The target was 7,8-dihydroneopterin aldolase from Poribacteria bacterium.

Target sequence: MDKITIKGIRFHGYHGIHSAERKIGQKYEVDLKISLDLSTAGKNDDLTKTIDYAKIVDMVLEIGTKRSFHLFEALAESIATQILTQTLAVKVQIAVKKLSPPIEIPINYAGVEITRTKNKIVRKNQA

Starting minibinder sequence: MIEFFDEDGRLTPEGIELLREIYRAGSEEEFEQIAQQLDDPEALKYLRLLGRQIIRQERRRRRQ

Predicted starting complex, target first:
Amino acid sequence: MDKITIKGIRFHGYHGIHSAERKIGQKYEVDLKISLDLSTAGKNDDLTKTIDYAKIVDMVLEIGTKRSFHLFEALAESIATQILTQTLAVKVQIAVKKLSPPIEIPINYAGVEITRTKNKIVRKNQA
Amino acid sequence: MIEFFDEDGRLTPEGIELLREIYRAGSEEEFEQIAQQLDDPEALKYLRLLGRQIIRQERRRRRQ
Repeated sequence: MDKITIKGIRFHGYHGIHSAERKIGQKYEVDLKISLDLSTAGKNDDLTKTIDYAKIVDMVLEIGTKRSFHLFEALAESIATQILTQTLAVKVQIAVKKLSPPIEIPINYAGVEITRTKNKIVRKNQA
Repeated sequence: MIEFFDEDGRLTPEGIELLREIYRAGSEEEFEQIAQQLDDPEALKYLRLLGRQIIRQERRRRRQ
């Protein structure tokens, strides 16, 4: 399926199970792959049949900077849900990275990657 | 007087920039003055780890 890709969305966020993480914060990076059929938008040059990636970036920044989660899994889930409910997206792959994880060993990042689809619930009335 | 934390206890953008300047310049006296304002050993430990990661990221961005 066709995809829109947005990589390297960076912001200062206040997430983590420790109070210091939620008070002081750190830099986060979000990567997105958003699945939808792009054939109509492409063939007809029709803005209404695609997704405005600037709007997606605004959603990520709003959730990432204005909310505070204990788990970056919950941050990723919230972003994925917003994209699936507010756009034509049928599937979202999202990676959320802490770029300065609070551990002694220097690592490049700690992160989570999830995949969510709009029609995950099976409809029993069709059996 | 520079306020490092806002009313909600979060680090301000000014606090973030000053922390970066302190680690880059190696001013232990200024870092200790910031640390004395924190009555929270866990927050101080986190700040030290954060500063280490900032310095490492700065080294990776250099081009020589």

All structures and effects on binding below were a prediction model's best estimates, and none was measured.

## Mutant 1

Changing tyrosine 46 to lysine and arginine 52 to leucine, both in the binder's third helix, gave a mutant that ranked worse than the starting sequence. Neither could be placed reliably on the target, so contacts offered no explanation. The starting sequence remained the working design.

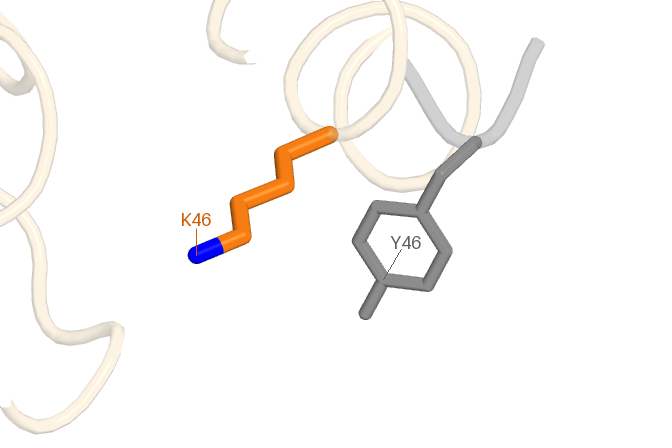
Tyrosine 46 to lysine, with the old binder overlaid on the new pose and no target residue near enough to draw; in close-ups, old side chains are gray, new ones orange and target residues blue. Throughout, dashed lines are the polar contacts of just the one model drawn; a bond that most other predictions lack is treated as absent in the text.

## Mutant 2

Alanine 43 to serine and arginine 52 to glutamine left computed binding about the same. These third-helix substitutions added a hydroxyl and removed a positive charge, but the binder's position stayed uncertain, and they were not kept.

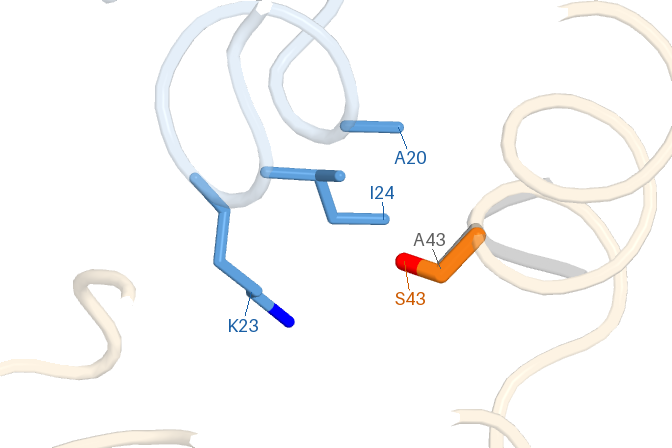
Alanine 43 to serine, with target Ala20, Lys23 and Ile24.

## Mutant 3

Glycine 9 to aspartate was predicted to be harmless but of no benefit. It put an acidic side chain at a flexible loop position without settling how the binder docked, and glycine was retained.

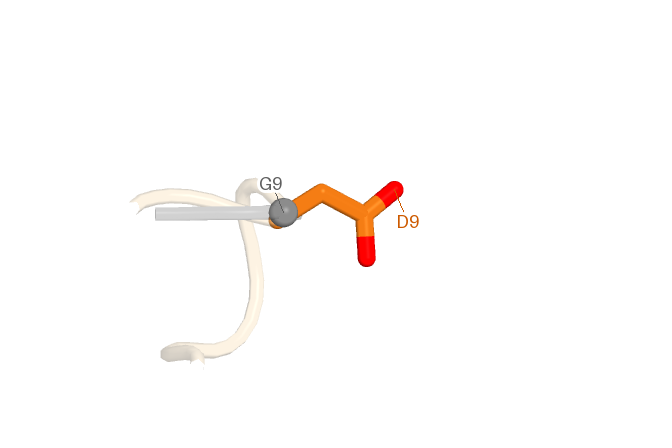
Glycine 9 to aspartate, with no target residue within drawing range.

## Mutant 4

Leucine 11 to valine, glutamine 53 to asparagine and isoleucine 54 to valine were together disfavored by the calculation and set aside. Each shortened a side chain by one carbon, the first in a loop and the others in the third helix. With no dependable model of the complex, the loss could not be traced to any one of them.

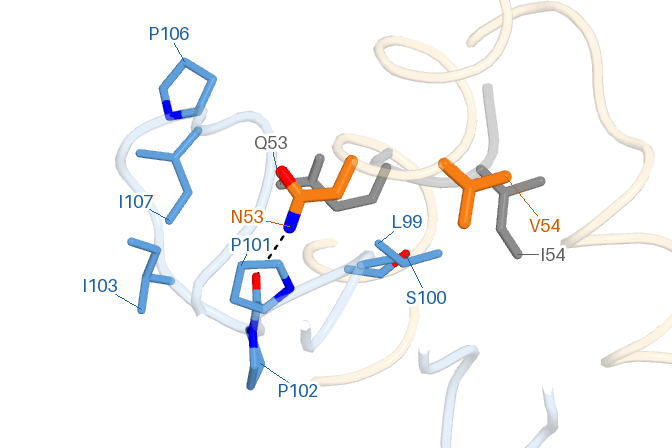
Glutamine 53 to asparagine and isoleucine 54 to valine, near target Leu99 to Ile103, Pro106 and Ile107.

## Mutant 5

With leucine 19 changed to isoleucine, the ranking hardly moved. This first-helix substitution preserved size and hydrophobicity, left the docking unresolved and was not adopted.

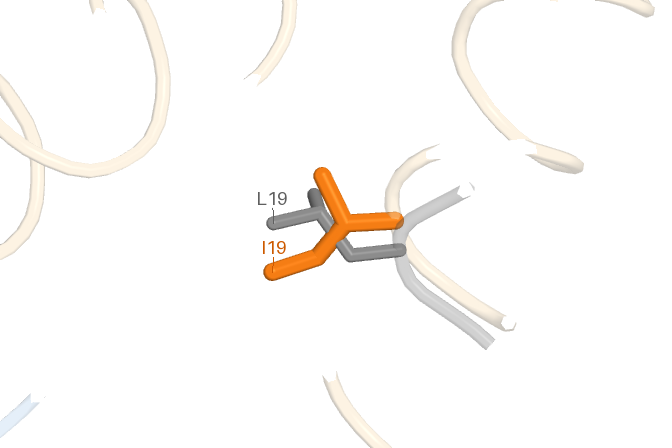
Leucine 19 to isoleucine, with no target residue close enough to show.

## Mutant 6

Leucine 11 to valine, glutamine 57 to asparagine and arginine 61 to lysine made no real difference to predicted binding. All preserved the chemical character of the original residue, and no clear binding mode emerged. The working design was unchanged.

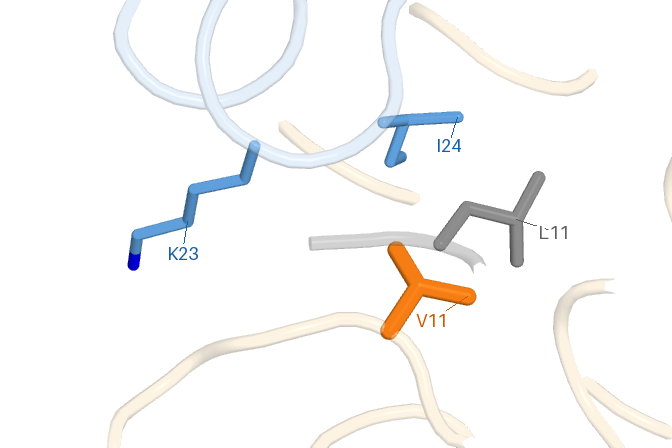
Leucine 11 to valine, with target Lys23 and Ile24.

## Mutant 7

Computed binding went down with tyrosine 46 to glutamine and glutamine 53 to leucine, and the pair was dropped. The third helix lost an aromatic ring at one position and an amide at the other, but the placement was too doubtful to show which mattered.

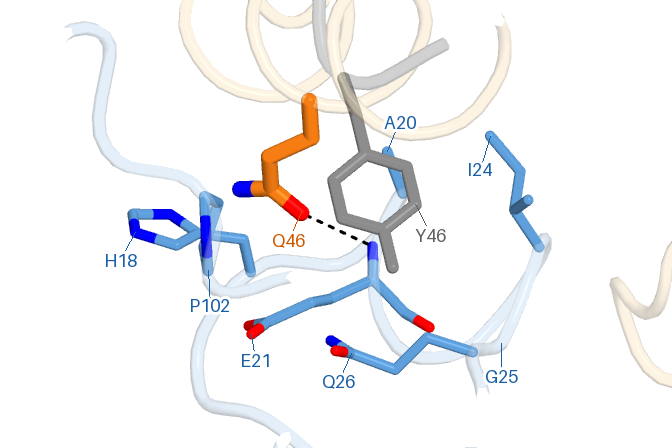
Tyrosine 46 to glutamine, with target Ala20, Glu21, Ile24, Gln26 and Pro102.

## Mutant 8

A mutant combining glycine 9 to glutamate, leucine 49 to valine and glutamine 57 to threonine ranked worse and was discarded. Valine and threonine branch close to the backbone and generally suit helices poorly, which may have weakened the third helix. There were no trustworthy contacts against which to check this.

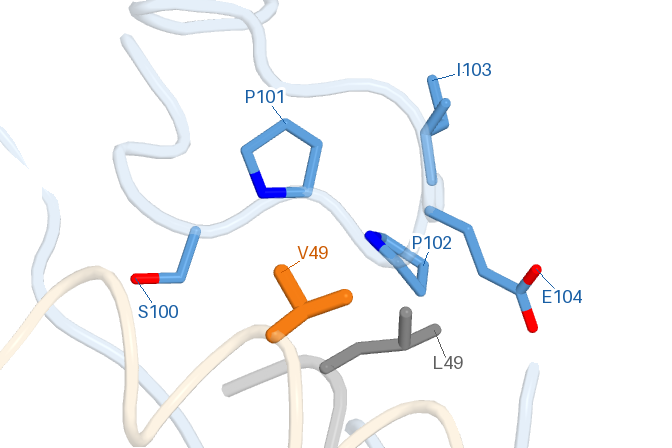
Leucine 49 to valine, beside target Ser100 to Glu104.

## Mutant 9

Isoleucine 16 to glutamine with leucine 49 to tryptophan was predicted to be harmful. The first helix lost a hydrophobic side chain and the third gained a bulky one. The complex was again poorly defined, leaving the cause unknown, and neither substitution was kept.

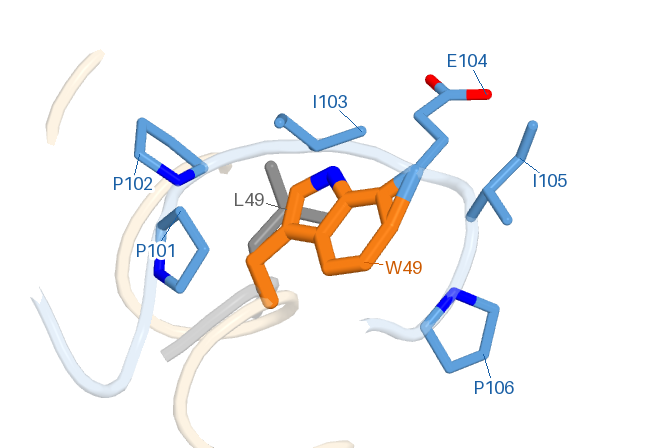
Leucine 49 to tryptophan, beside target Pro101 to Pro106.

## Mutant 10

With phenylalanine 31 to leucine, leucine 38 to isoleucine and aspartate 40 to serine, the binder was predicted to bind far better. This mutant became the working design, and its position on the target was well defined.

Yet none of the new residues made lasting contact with the target. Binder Leu31 lay in the second helix, and Ile38 and Ser40 in the following loop. They may have acted indirectly, by adjusting how the helices fitted together or, in the case of serine, how the third helix began. Their individual contributions were not separated.

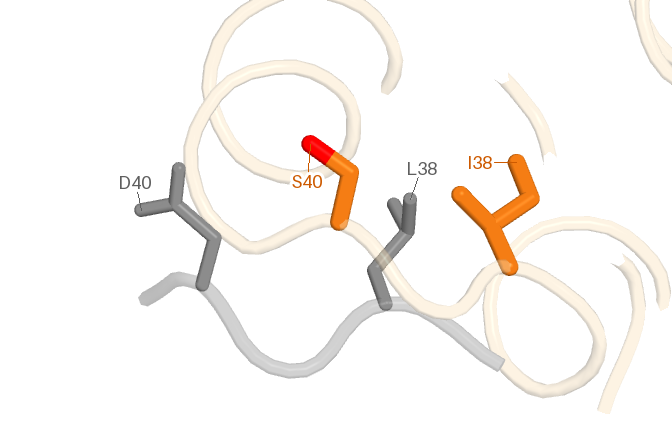
Aspartate 40 to serine and leucine 38 to isoleucine, with the old binder overlaid on the new pose and no target residue near enough to draw.

## Mutant 11

Phenylalanine 5 to glutamate and leucine 19 to histidine sent computed binding sharply down. In the working design, binder Phe5 reached from a loop to target Lys23 and Ile24, while Leu19 met the same isoleucine from the first helix. The mutant could no longer be docked with any certainty and was rejected. Charged or polar groups were probably poor replacements for the hydrophobic cover around target Ile24.

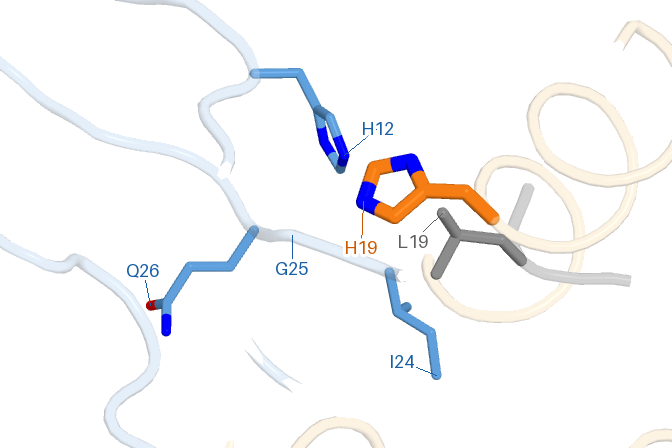
Leucine 19 to histidine, with target His12, Ile24, Gly25 and Gln26.

## Mutant 12

Leucine 50 to arginine was strongly disfavored by the calculation. Binder Leu50, midway along the third helix, had rested against target Gln26 and Ser100, and without it the defined binding mode disappeared. Although those neighbors were polar, the space between them apparently suited a compact, neutral side chain better than a long, charged one. Leucine was retained.

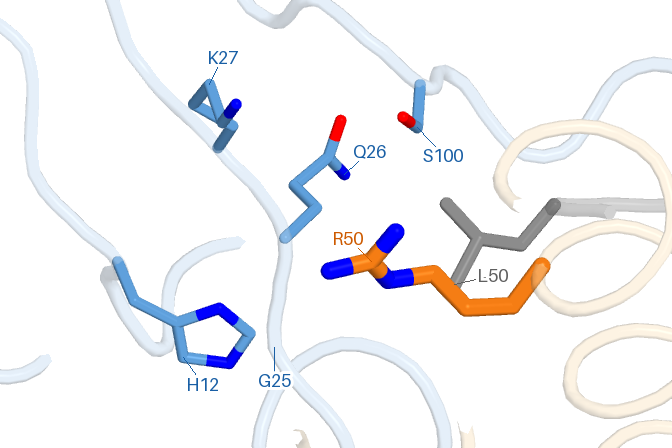
Leucine 50 to arginine, with target His12, Gly25, Gln26, Lys27 and Ser100.

## Mutant 13

Glutamate 42 to threonine together with glutamine 57 to leucine ranked far worse and was not carried forward. Near the start of the third helix, binder Glu42 had formed a salt bridge with target Lys23 and hydrogen bonds with Ser19 and the Ala20 backbone. The shorter, uncharged threonine only grazed Ala20.

Further along, binder Gln57 had hydrogen bonded to the backbone of target Leu99, Ile107 and Asn108. Leucine, lacking an amide, merely lay against Ser100 and Asn108. Binder Gln53 gained packing with target Pro101, while Leu50 lost it with Gln26. The loss of polar anchors toward both ends of the helix plausibly explained the decline.

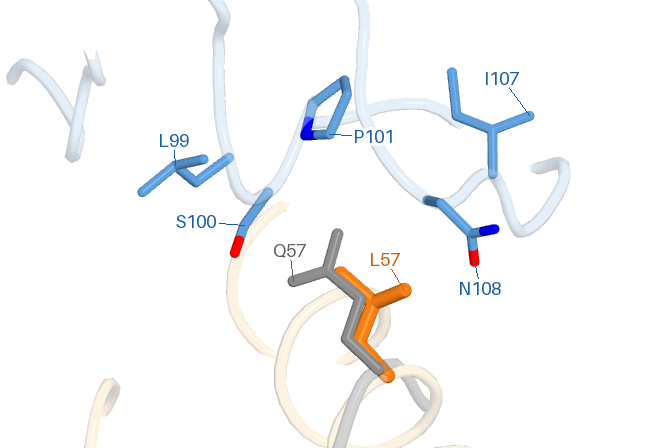
Glutamine 57 to leucine, with target Leu99, Ser100, Pro101, Ile107 and Asn108.

## Mutant 14

Tyrosine 46 to isoleucine and arginine 56 to tyrosine were predicted to be very harmful in combination, and both were dropped. Binder Tyr46 had spanned two target segments, contacting Ala20, Glu21 and Ile24 on one side and Pro102 on the other, and hydrogen bonding to Gln26 and the Gly25 backbone. Isoleucine kept the first group and added His18, but lost Pro102 and the hydrogen bonds.

At binder position 56, tyrosine gave up arginine's hydrogen bond to the target Glu104 backbone, kept contact with Pro106 and added Ile107. Elsewhere, binder Gln53 and Arg60 gained packing with target Pro101 and Asn108, respectively, but Glu42 lost its links to Ser19 and Lys23, and Leu50 parted from Gln26. Removing Tyr46 seemed the likelier cause, though it was not tested alone.

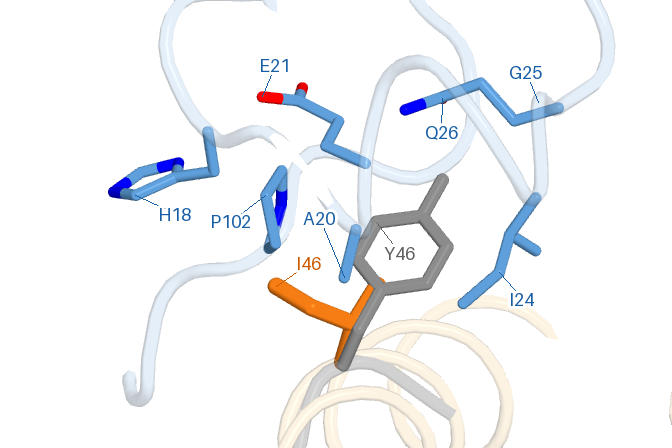
Tyrosine 46 to isoleucine, with target His18, Ala20, Glu21, Ile24, Gly25, Gln26 and Pro102.

## Mutant 15

Computed binding fell when tyrosine 23 was changed to phenylalanine. From the first helix, binder Tyr23 had lain against target Lys27 and hydrogen bonded to its backbone. Phenylalanine touched target His12 instead, and the salt bridge from binder Glu42 to target Lys23 was also lost. Since only a hydroxyl had been removed, that group probably held the ring against the target strand. Tyrosine was kept.

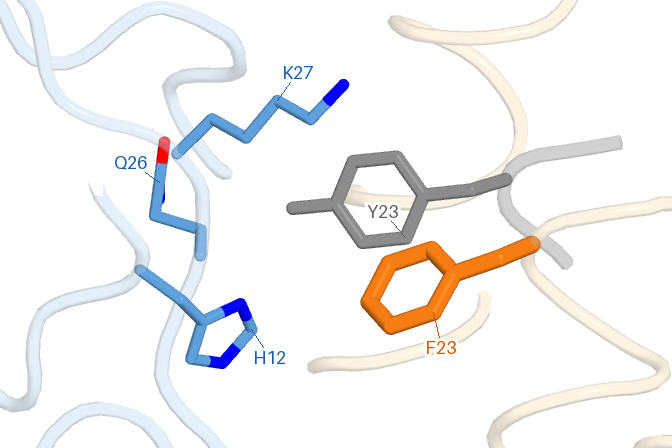
Tyrosine 23 to phenylalanine, with target His12, Gln26 and Lys27.

## Mutant 16

The mutant carrying tyrosine 23 to asparagine, arginine 56 to phenylalanine and glutamine 57 to leucine was predicted to bind worse. Binder Asn23, presumably too short to reach target Lys27, made no persistent contact. Phe56 traded the hydrogen bond to target Glu104 for packing across Pro106 and Ile107, and Leu57 touched Asn108 without glutamine's backbone bonds. Binder Gln53 also gained contact with target Pro106. The added packing apparently did not offset the lost hydrogen bonds, and the working design stood.

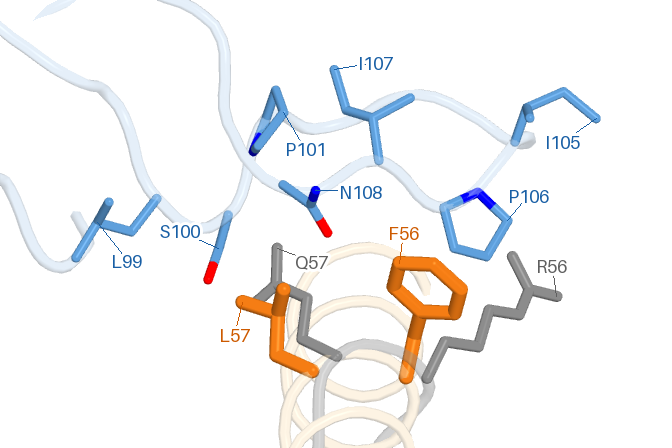
Glutamine 57 to leucine and arginine 56 to phenylalanine, with target Leu99 to Pro101 and Ile105 to Asn108.

## Mutant 17

Glutamine 53 to asparagine and arginine 56 to tryptophan were jointly favored by the calculation and entered the working design. Like glutamine, binder Asn53 contacted target Ser100 and hydrogen bonded to the backbone of Pro101 and Ile107. It lost the bonds to Ile103 and Ile105 but gained packing with Pro106. Binder Trp56 gave up the Glu104 hydrogen bond and spread across target Pro106, Ile107 and Asn108.

The broad ring may have covered this loop well enough to repay the lost bonds, although neither substitution was isolated. Unlike the earlier mutants with an aromatic residue at position 56, this one retained all of binder Tyr23, Tyr46 and Gln57.

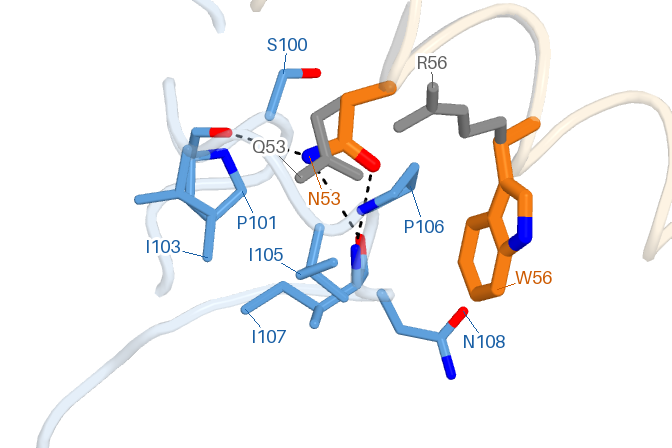
Glutamine 53 to asparagine and arginine 56 to tryptophan, with target Ser100, Pro101, Ile103 and Ile105 to Asn108.

## Mutant 18

Leucine 11 to valine was predicted to be helpful and was kept. This binder loop residue had only brushed target Lys23 and Ile24, whereas valine sat firmly against Ile24, suggesting a better fit for the shorter, branched side chain. The same substitution had brought no gain in mutants 4 and 6, perhaps because it came with other changes in a binder that lacked a settled position.

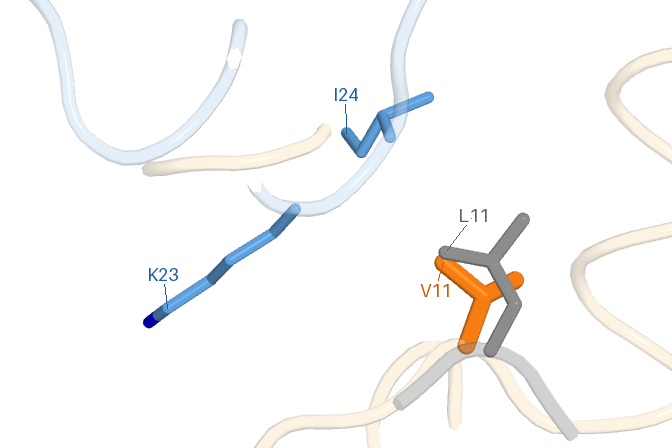
Leucine 11 to valine, with target Lys23 and Ile24.

## What the predictions favored

Mutant 18 was the best design overall and ranked far better than the start. It carried Val11, Leu31, Ile38, Ser40, Asn53 and Trp56.

Final sequence: MIEFFDEDGRVTPEGIELLREIYRAGSEEELEQIAQQIDSPEALKYLRLLGRNIIWQERRRRRQ

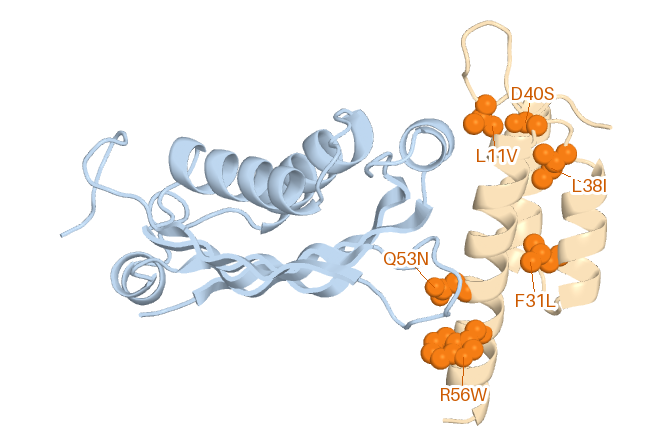
The whole final complex, with the target in pale blue, the binder in pale orange and side chains differing from the start as orange spheres.

The predictions favored a hydrophobic cluster around target Ile24, supplied by binder Phe4, Phe5, Val11, Leu19, Tyr46 and Leu47. Beside it, they favored an acidic residue at binder position 42 for target Ser19 and Lys23, and tyrosines at 23 and 46, whose rings provided packing while their hydroxyls could bond to the target's Gly25 to Lys27 stretch.

Along the target loop from Leu99 to Asn108, the preferred binder had leucines at 49 and 50, amide side chains at 53 and 57 to pair with the backbone, and tryptophan at 56 over Pro106 to Asn108. The largest computed gain came from binder positions 31, 38 and 40 together, so residues without direct contacts also deserved attention.

The calculations argued against arginine at binder position 50 and against removing the Tyr23 hydroxyl. On the less direct evidence of combined substitutions, they also disfavored polar residues in the cluster around target Ile24, and replacing binder Glu42, Tyr46 or Gln57 with side chains unable to keep their hydrogen bonds.